Substitutions in an antibody Fv modeled against a bacterial pyrimidine/purine nucleoside phosphorylase

The target, pyrimidine/purine nucleoside phosphorylase: MDFTNATIIKKANVYFDGKVSSRTVVLPSGERKTLGFMMPGEYVFGTDAPELMELLAGQAEVRLKEEDPPKTYREGDTFSVPGKSSYSIRAITCLDYCCSYL

The starting Fv, with heavy and light chains each numbered sequentially: VH: EVQLVQSGAEVKKPGSSVKVSCKASGYEFLQYHIHWVRQAPGQGLEWIGYIDAFDGEAKYAQKFQGRVTLTSDKSTSTAYMELSSLRSEDTAVYYCARSQPKPSPFDVWGQGTTVTVSS VL: DIQMTQSPSSLSASVGDRVTITCRASEHVGLLLSWYQQKPGKVPKLLIYNAKFLKEGVPSRFSGSGSGTDFTLTISSLQPEDVATYYCQHYYGGKATFGQGTRLEIK

Predicted structure:
């Protein structure tokens, strides 16, 4: 699935010493998304707006709350993160993903 | 090289306002938030608020709601903080600092701007 | 707004000592907490982010732990250059708040 007529901000967002990177894409509606890549590893991200994570390639384990057992997601899966929250993610493989800000 | 460069020191009378600038360089201004933090003499760090450079939306600490206005200018990569109805207890060093749009710590700080409020 | 309370407000320790500074949030902040070092006349410097991760270039004697509401910064073996004021800061829920600071001195 492709984005059409989108603005792509050329400089990457870089996290965790380069182990996670993404680029911001702005749709004609003004909607902001990021297309990102994660090396294998463990990461914690915070949220302000609610997010929808779509895995385009790879496999990960995600905890929306630290006390929860991890849940496995793979290519084609999505998961939602509440706003004003956080989640942890273990990239089992390299991950290719799209993050939508709701 | 990523930098935040702030405007010079200000001396103001009580009841007036001050506008401090923070010019960003070396990175894509639209992809980061600019936060403002102050530090009164001998005191700790106090968060004022932030502006999202992308859409101009700002959030404020409850203490400053109504007295502070945060703005930015995309064309000059500059953020501004305006504090009104100044009192002597507003005397402080005012810092700008950047963060990622996702909640994150402040990785780059401006050099600080001293604002002195005196009669 | 979430309040951050540091303990102690100040302390003195000898070179080589293990130093522990705590930070308590009035509400849950998950792992979204950082620690800063500020030396006199300088801007704050980020040491630890997401509660436990060392910022690149920060000496390994610094470490962080905790989650939710209770957090700790530890210096395993205090060095003379560690004289500073230390601040915790949360960035949960789209806002940020600093603790009141802990002044660390060498005996």
């Amino acid at each position: 699935m492709d984005f059409t007529n989108a603005t792509i901000i050329k400089k990457a967002n870089v996290y965790f010493d380069g182990k996670v990177s993404s680029r911001t894409v702005v749709l004609p509606s003004g909607e902001r998304k990021t297309l990102g890549f994660m090396m294998p590893g463990e990461y914690v991200f915070g949220t302000d707006a609610p997010e929808l994570m779509e895995l385009l390639a790879g496999q990960a384990e995600v905890r929306l709350k630290e006390e929860d057992p991890p849940k496995t997601y793979r290519e084609g899966d999505t998961f939602s993160v509440p706003g004003k929250s956080s989640y942890s993610i273990r990239a089992i493989t390299c991950l290719d993903y799209c993050c939508s800000y709701l | 090289e990523v930098q935040l460069v702030q405007s010079g020191a200000e001396v103001k009378k009580p009841g007036s306002s001050v506008k401090v600038s923070c010019k960003a360089s070396g990175y894509e201004f639209l992809q980061y938030h600019i936060h403002w933090v102050r530090q009164a003499p001998g005191q700790g760090l106090e968060w004022i608020g932030y502006i999202d450079a992308f859409d101009g939306e700002a959030k404020y600490a409850q203490k400053f709601q109504g007295r502070v206005t945060l703005t930015s200018d995309k064309s000059t990569s500059t953020a501004y903080m305006e504090l009104s109805s100044l009192r002597s207890e507003d005397t402080a060093v005012y810092y700008c600092a950047r963060s990622q749009p996702k909640p994150s710590p402040f990785d780059v700080w401006g050099q600080g701007t001293t604002v002195t409020v005196s009669s | 707004d979430i309040q951050m309370t540091q303990s102690p407000s100040s302390l003195s320790a000898s070179v080589g000592d293990r130093v522990t500074i705590t930070c308590r949030a009035s509400e849950h902040v998950g792992l979204l907490l950082s620690w800063y070092q500020q030396k006199p006349g300088k801007v704050p410097k980020l040491l630890i982010y997401n509660a436990k991760f060392l910022k690149e270039g920060v000496p390994s004697r610094f470490s962080g732990s905790g989650s939710g509401t209770d957090f700790t910064l530890t210096i395993s073996s205090l060095q003379p250059e560690d004289v500073a004021t230390y601040y915790c800061q949360h960035y949960y829920g789209g806002k940020a708040t600093f603790g009141q600071g802990t002044r660390l001195e060498i005996k």

All structures here are computed rather than measured, so every effect on binding is a prediction.

(1) The first mutant changes F to L at heavy position 54 and is predicted to destabilize the complex. In the parent sequence, this CDR-H2 phenylalanine lies against target V26 and R32, where a flat ring can cover both a hydrophobic side chain and the long stem of an arginine. The mutant has no reliable modeled pose, so the contacts of leucine are unknown, but the loss of the ring is a plausible cause. F54 stays.

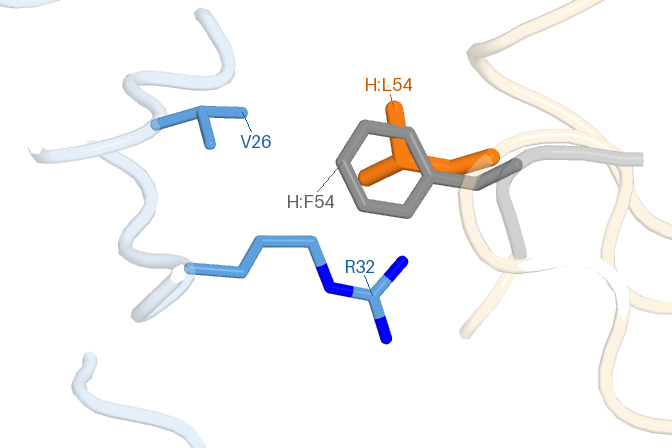
F to L at heavy position 54 beside target V26 and R32, with the old side chain gray, the new one orange and target residues blue. In every panel, a dashed line is a polar contact in that particular model; a bond that most other predictions lack is treated as absent in the text.

(2) Q to L at heavy position 31, together with L to A at light position 33, leaves predicted binding about the same. Heavy Q31, in CDR-H1, touches target I9 and hydrogen bonds to T24 and the backbone of K11. Leucine gives up those bonds and rests against I9 and T24, perhaps replacing polar contact with nonpolar contact of similar value. Light position 33 has no consistent contact in either form. Neither substitution is kept.

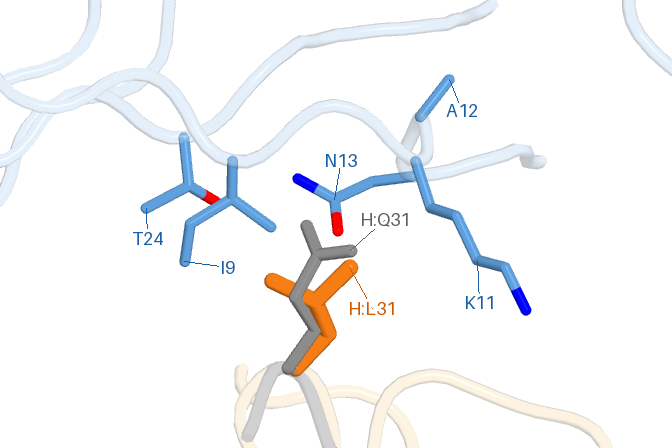
Q to L at heavy position 31, with target I9, K11, A12, N13 and T24.

(3) With Y to M at heavy position 27 and L to I at light position 32, the Fv is about as likely to bind, by the model. Both residues at heavy 27 only graze target K11, and both isomers at light 32 sit against target G46 and S86. Heavy Q100 gains contact with target N13 and light F53 with target F16, to no evident benefit. The parent sequence is unchanged.

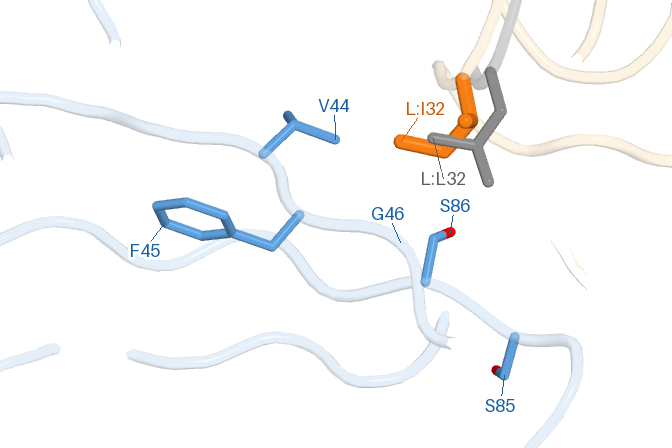
L to I at light position 32, with target V44, F45, G46, S85 and S86.

(4) Two substitutions in CDR-H3, Q to L at heavy position 100 and P to M at heavy position 103, are predicted to stabilize the complex. Leucine gives up the glutamine's hydrogen bond to the backbone of target V14, but keeps contact with Y15 and adds N13. Methionine meets target G46 and D48, as proline did, without reaching T47. Nearby, heavy K102 gains a hydrogen bond to target Y87, while light Y92 loses its hold on target K84. Added nonpolar surface and a less constrained loop may both help, though their shares cannot be separated. This mutant becomes the parent sequence.

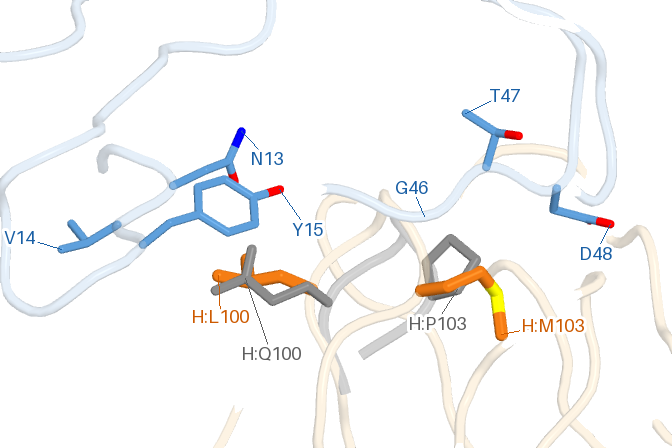
Q to L at heavy position 100 and P to M at 103, with target N13, V14, Y15, G46, T47 and D48.

(5) The mutant with H to F at heavy position 33 is expected to be a stronger binder. Neither side chain makes a lasting contact with the target in this comparison, and light L32 loses contact with target G46, so the contacts do not explain the gain. Phenylalanine might support the neighboring loops better. It is carried forward.

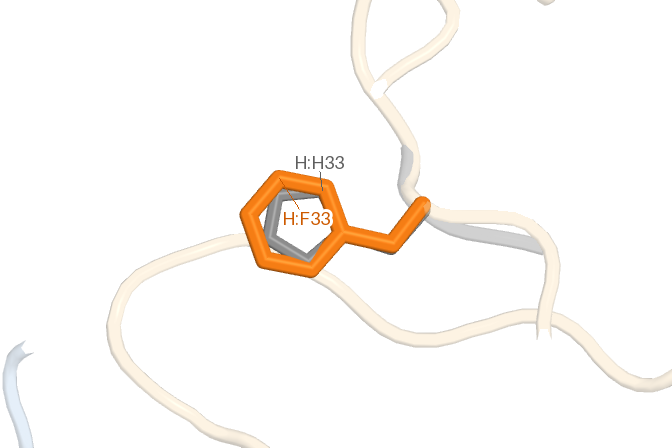
H to F at heavy position 33, with no target residue near enough to be drawn.

(6) F to V at heavy position 54 is predicted to destabilize the complex severely. The short, branched valine still touches target R32 but no longer reaches V26, and new contacts from heavy Q31 to target K11 and A12 do not compensate. Taken with the leucine mutant, this suggests that the site needs a broad side chain and that hydrophobicity alone is insufficient. The phenylalanine is retained.

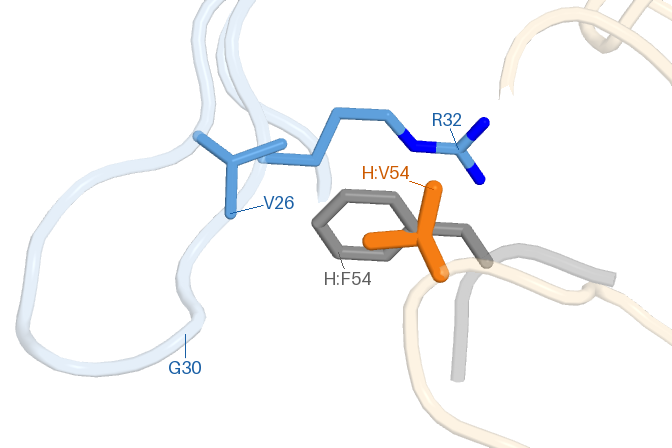
F to V at heavy position 54, with target V26, G30 and R32.

(7) Combining G to S at heavy position 26 with L to Y at heavy position 100 makes the Fv much less likely to bind, by the model. The backbone hydrogen bond from G26 to target K11 disappears, as does the contact of heavy E28 with target I9. Tyrosine at 100 meets target N13 and Y15 just as leucine does. Serine may disturb a backbone shape that glycine allows, or tyrosine may be too bulky; either could be responsible. Both are dropped.

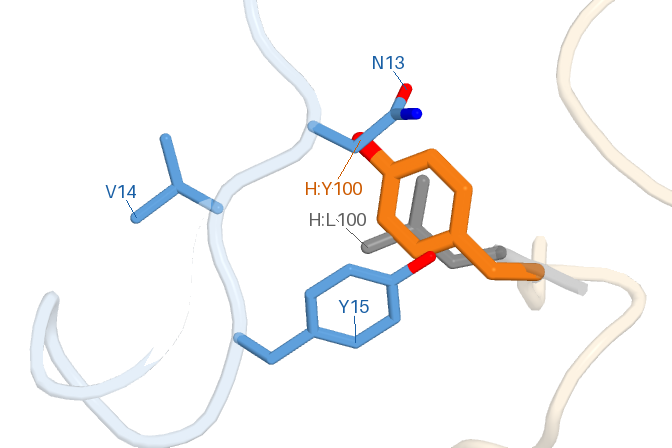
L to Y at heavy position 100, with target N13, V14 and Y15.

(8) A much weaker binder is expected from Q to L at heavy position 31 with P to Q at heavy position 101. In the parent sequence, Q31 touches target I9 and hydrogen bonds to N13 and the backbone of K11, while the backbone of P101 bonds to target Y15. The mutant cannot be placed on the target with confidence. Leucine at 31 was tolerated in mutant 2, which casts suspicion on glutamine at 101, although the background has since changed. The parent sequence stands.

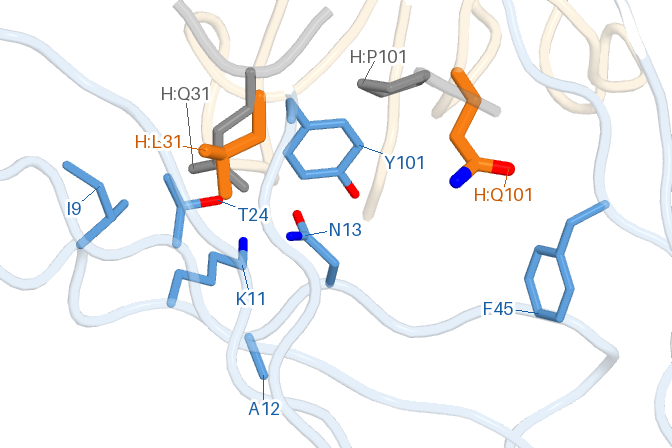
Q to L at heavy position 31 and P to Q at 101, with target I9, K11, N13, T24, F45 and Y101 among the residues drawn.

(9) L to I at heavy position 30 and S to R at heavy position 99 together make binding more likely, by the model. Neither original residue holds a steady contact. Isoleucine now leans on target I9, and arginine forms a salt bridge with target D48, which loses its bonds to heavy Y50 and K59. Heavy M103 also shifts from target G46 to the aromatic Y15, F16 and F45. Both the new charge pair and the nonpolar contacts could contribute. Both substitutions enter the parent sequence.

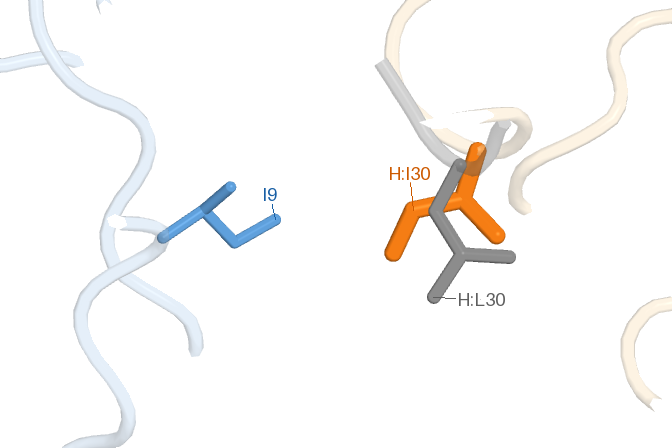
L to I at heavy position 30, with target I9.

(10) Changing R to L at heavy position 99 and P to Y at heavy position 101 is predicted to destabilize the complex greatly. Leucine cannot pair with target D48 and finds no other steady partner. The tyrosine only brushes target Y15 and R32, and the backbone hydrogen bond to Y15 is gone. Losing the salt bridge is a likely cause, but the tyrosine may share the blame. Neither is adopted.

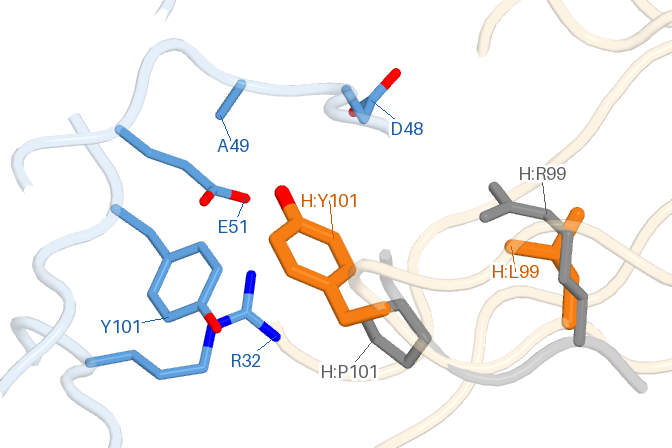
R to L at heavy position 99 and P to Y at 101, with target R32, D48, A49, E51 and Y101.

(11) F to W at heavy position 54 has little effect on the predicted stability of the complex. The larger ring keeps target V26 and R32 and extends to I9 and T24. However, heavy D52 loses its salt bridge to target R32, and heavy L100 loses contact with target N13, which may cancel the gain. Either aromatic residue appears to serve, and F54 remains.

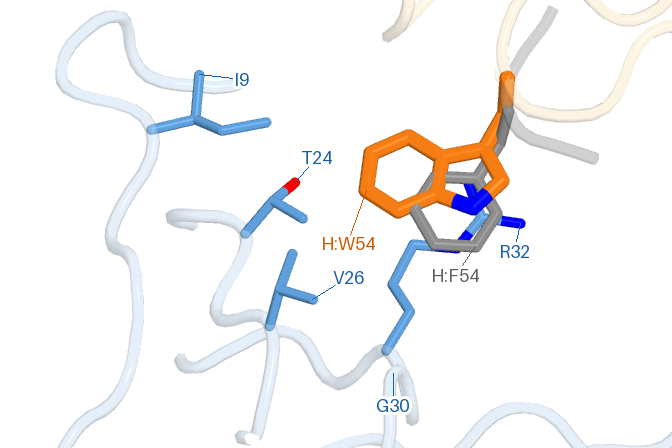
F to W at heavy position 54, with target I9, T24, V26, G30 and R32.

(12) The mutant carrying E to Y at heavy position 28 and F to N at heavy position 33 is expected to bind about as well as the parent sequence. Tyrosine touches target I9 and K11, as glutamate does. F33 by now rests against target D48, a contact that asparagine lacks. Heavy I30 and Q31 leave target I9, while light N50 and F53 gain contacts along target E42 to V44. Gains and losses may offset each other, so neither substitution is shown to be neutral alone. Neither is kept.

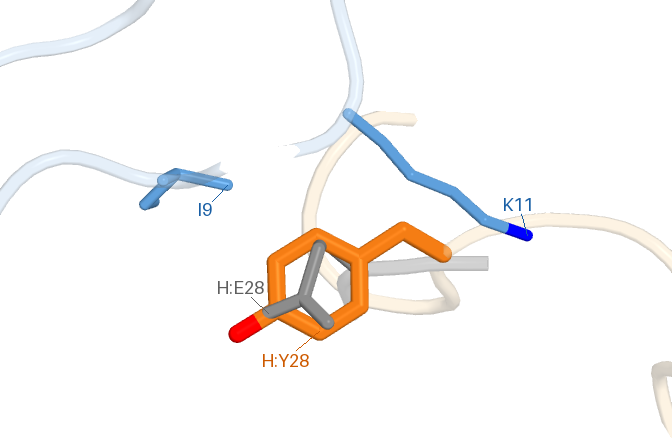
E to Y at heavy position 28, with target I9 and K11.

(13) Y to F at heavy position 32 with R to N at heavy position 99 yields a mutant far less likely to bind, by the model. Neither residue at heavy 32 engages the target steadily. Asparagine, short and neutral, loses the salt bridge to target D48, and the backbone bond from heavy P101 to target Y15 also goes. Both mutants lacking R99 thus suffer a large predicted loss, which points to a need for a long, positive side chain here. The pair is discarded.

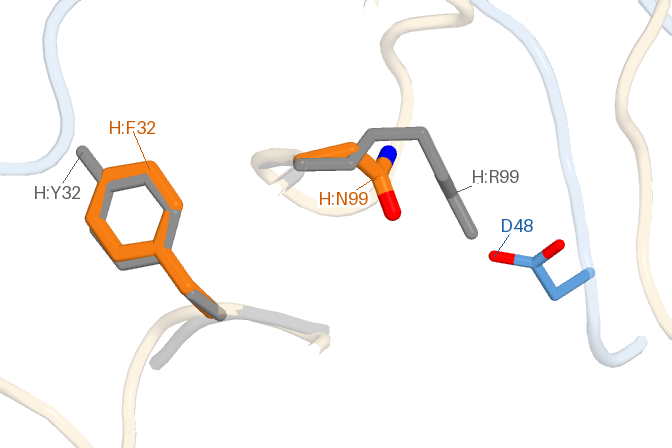
R to N at heavy position 99 and Y to F at 32, with target D48.

(14) Pairing F to W at heavy position 54 with Y to F at light position 91 neither stabilizes nor destabilizes the predicted complex appreciably. Tryptophan again spans target I9, T24, V26 and R32, and the heavy D52 salt bridge is again lost. Without its hydroxyl, light 91 loses a hydrogen bond to target D48 and scarcely touches it, while light K52 gains a salt bridge to target E42. The hydroxyl seems dispensable in this setting. The parent sequence is retained.

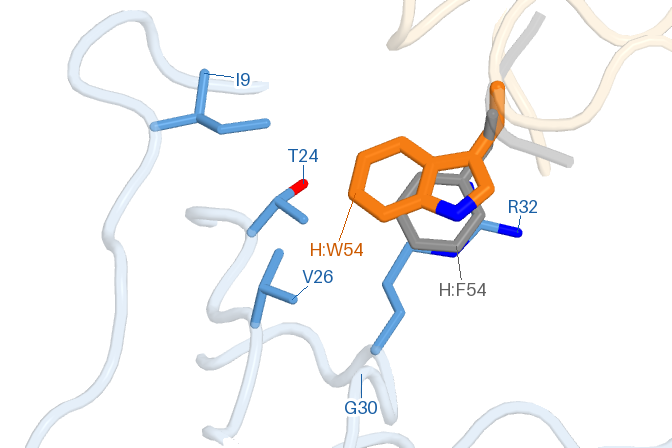
F to W at heavy position 54, with target I9, T24, V26, G30 and R32.

(15) Y to F at heavy position 32, combined with P to R at heavy position 101, is expected to give a stronger binder. Heavy 32 still makes no steady contact. Arginine gives up the backbone bond to target Y15 and lies against target R32 and Y101, while heavy Q31 loses its bond to the backbone of target K11. Nearby positive charges ordinarily repel, but flat guanidinium groups can stack with each other and with aromatic rings, which may account for the gain. Heavy F32 also appears in mutant 13, making R99 the likelier source of that loss, though its own contribution remains unknown. Both substitutions are carried forward.

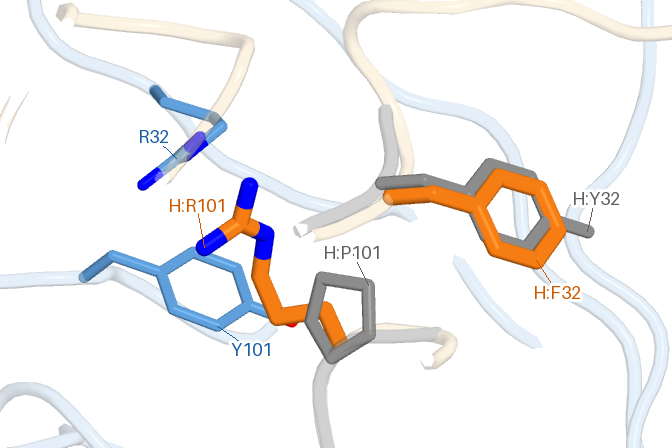
P to R at heavy position 101 and Y to F at 32, with target R32 and Y101.

(16) A to L at heavy position 53 together with F to W at heavy position 54 is predicted to destabilize the complex. Position 53 has no regular target contact in either form. Tryptophan covers target T24, V26 and R32, this time without I9, and heavy L100 loses target N13. Since tryptophan was neutral earlier, leucine may be crowding the loop, though tryptophan could also fit less well now that heavy R101 adjoins target R32. Neither is kept.

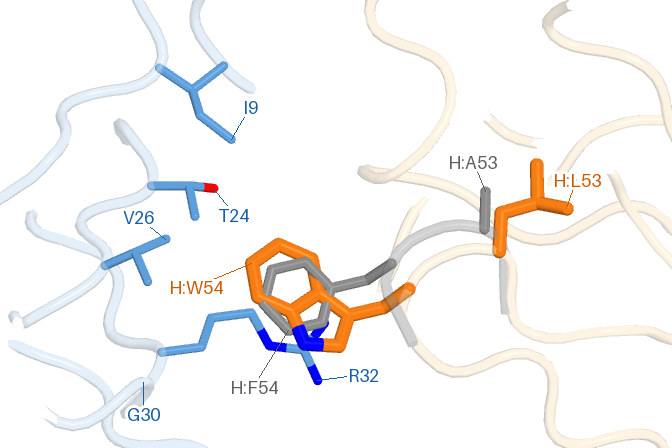
A to L at heavy position 53 and F to W at 54, with target I9, T24, V26, G30 and R32.

The best design overall is mutant 15, which has a confidently modeled interface and is expected to be a much stronger binder than the starting Fv. It carries heavy I30, F32, F33, R99, L100, R101 and M103, with the light chain unchanged.

The final sequence: VH: EVQLVQSGAEVKKPGSSVKVSCKASGYEFIQFFIHWVRQAPGQGLEWIGYIDAFDGEAKYAQKFQGRVTLTSDKSTSTAYMELSSLRSEDTAVYYCARRLRKMSPFDVWGQGTTVTVSS VL: DIQMTQSPSSLSASVGDRVTITCRASEHVGLLLSWYQQKPGKVPKLLIYNAKFLKEGVPSRFSGSGSGTDFTLTISSLQPEDVATYYCQHYYGGKATFGQGTRLEIK

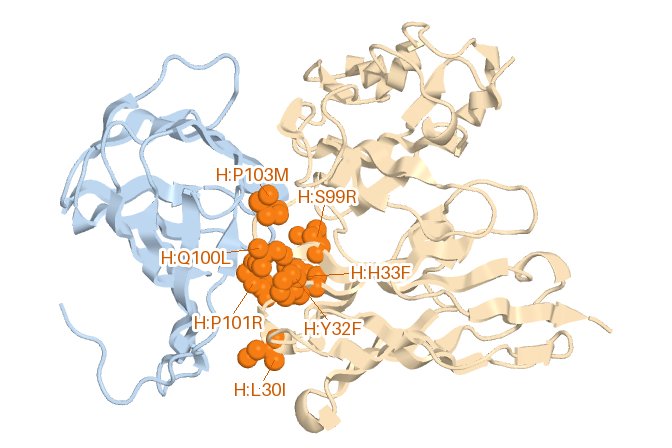
The whole final complex, with the target pale blue, the binder pale orange and side chains that differ from the start as orange spheres.

The predictions favor an interface centered on CDR-H3. It offers arginine at heavy 99 to target D48, nonpolar leucine and methionine at heavy 100 and 103 to the surface around target Y15, F16 and F45, and arginine at heavy 101 to target R32 and Y101. These residues arrived in paired substitutions, so their individual credit is uncertain. Heavy K102, never varied, pairs with target E51 and bonds to G46 and Y87. Outside this loop, the models favor an aromatic ring at heavy 54 over target V26 and R32, and phenylalanine over histidine at heavy 33. Heavy I30 adds nonpolar contact with target I9, and the light chain supports the site at target F16, V44, D48, S85 and S86.

The predictions argue most clearly against smaller aliphatic residues at heavy 54 and neutral replacements for heavy R99. Serine at heavy 26, leucine at 53, tyrosine at 100, and glutamine or tyrosine at 101 also deserve caution, though each appears only in a double mutant. Extra contact alone, as tryptophan at heavy 54 shows, need not improve predicted binding.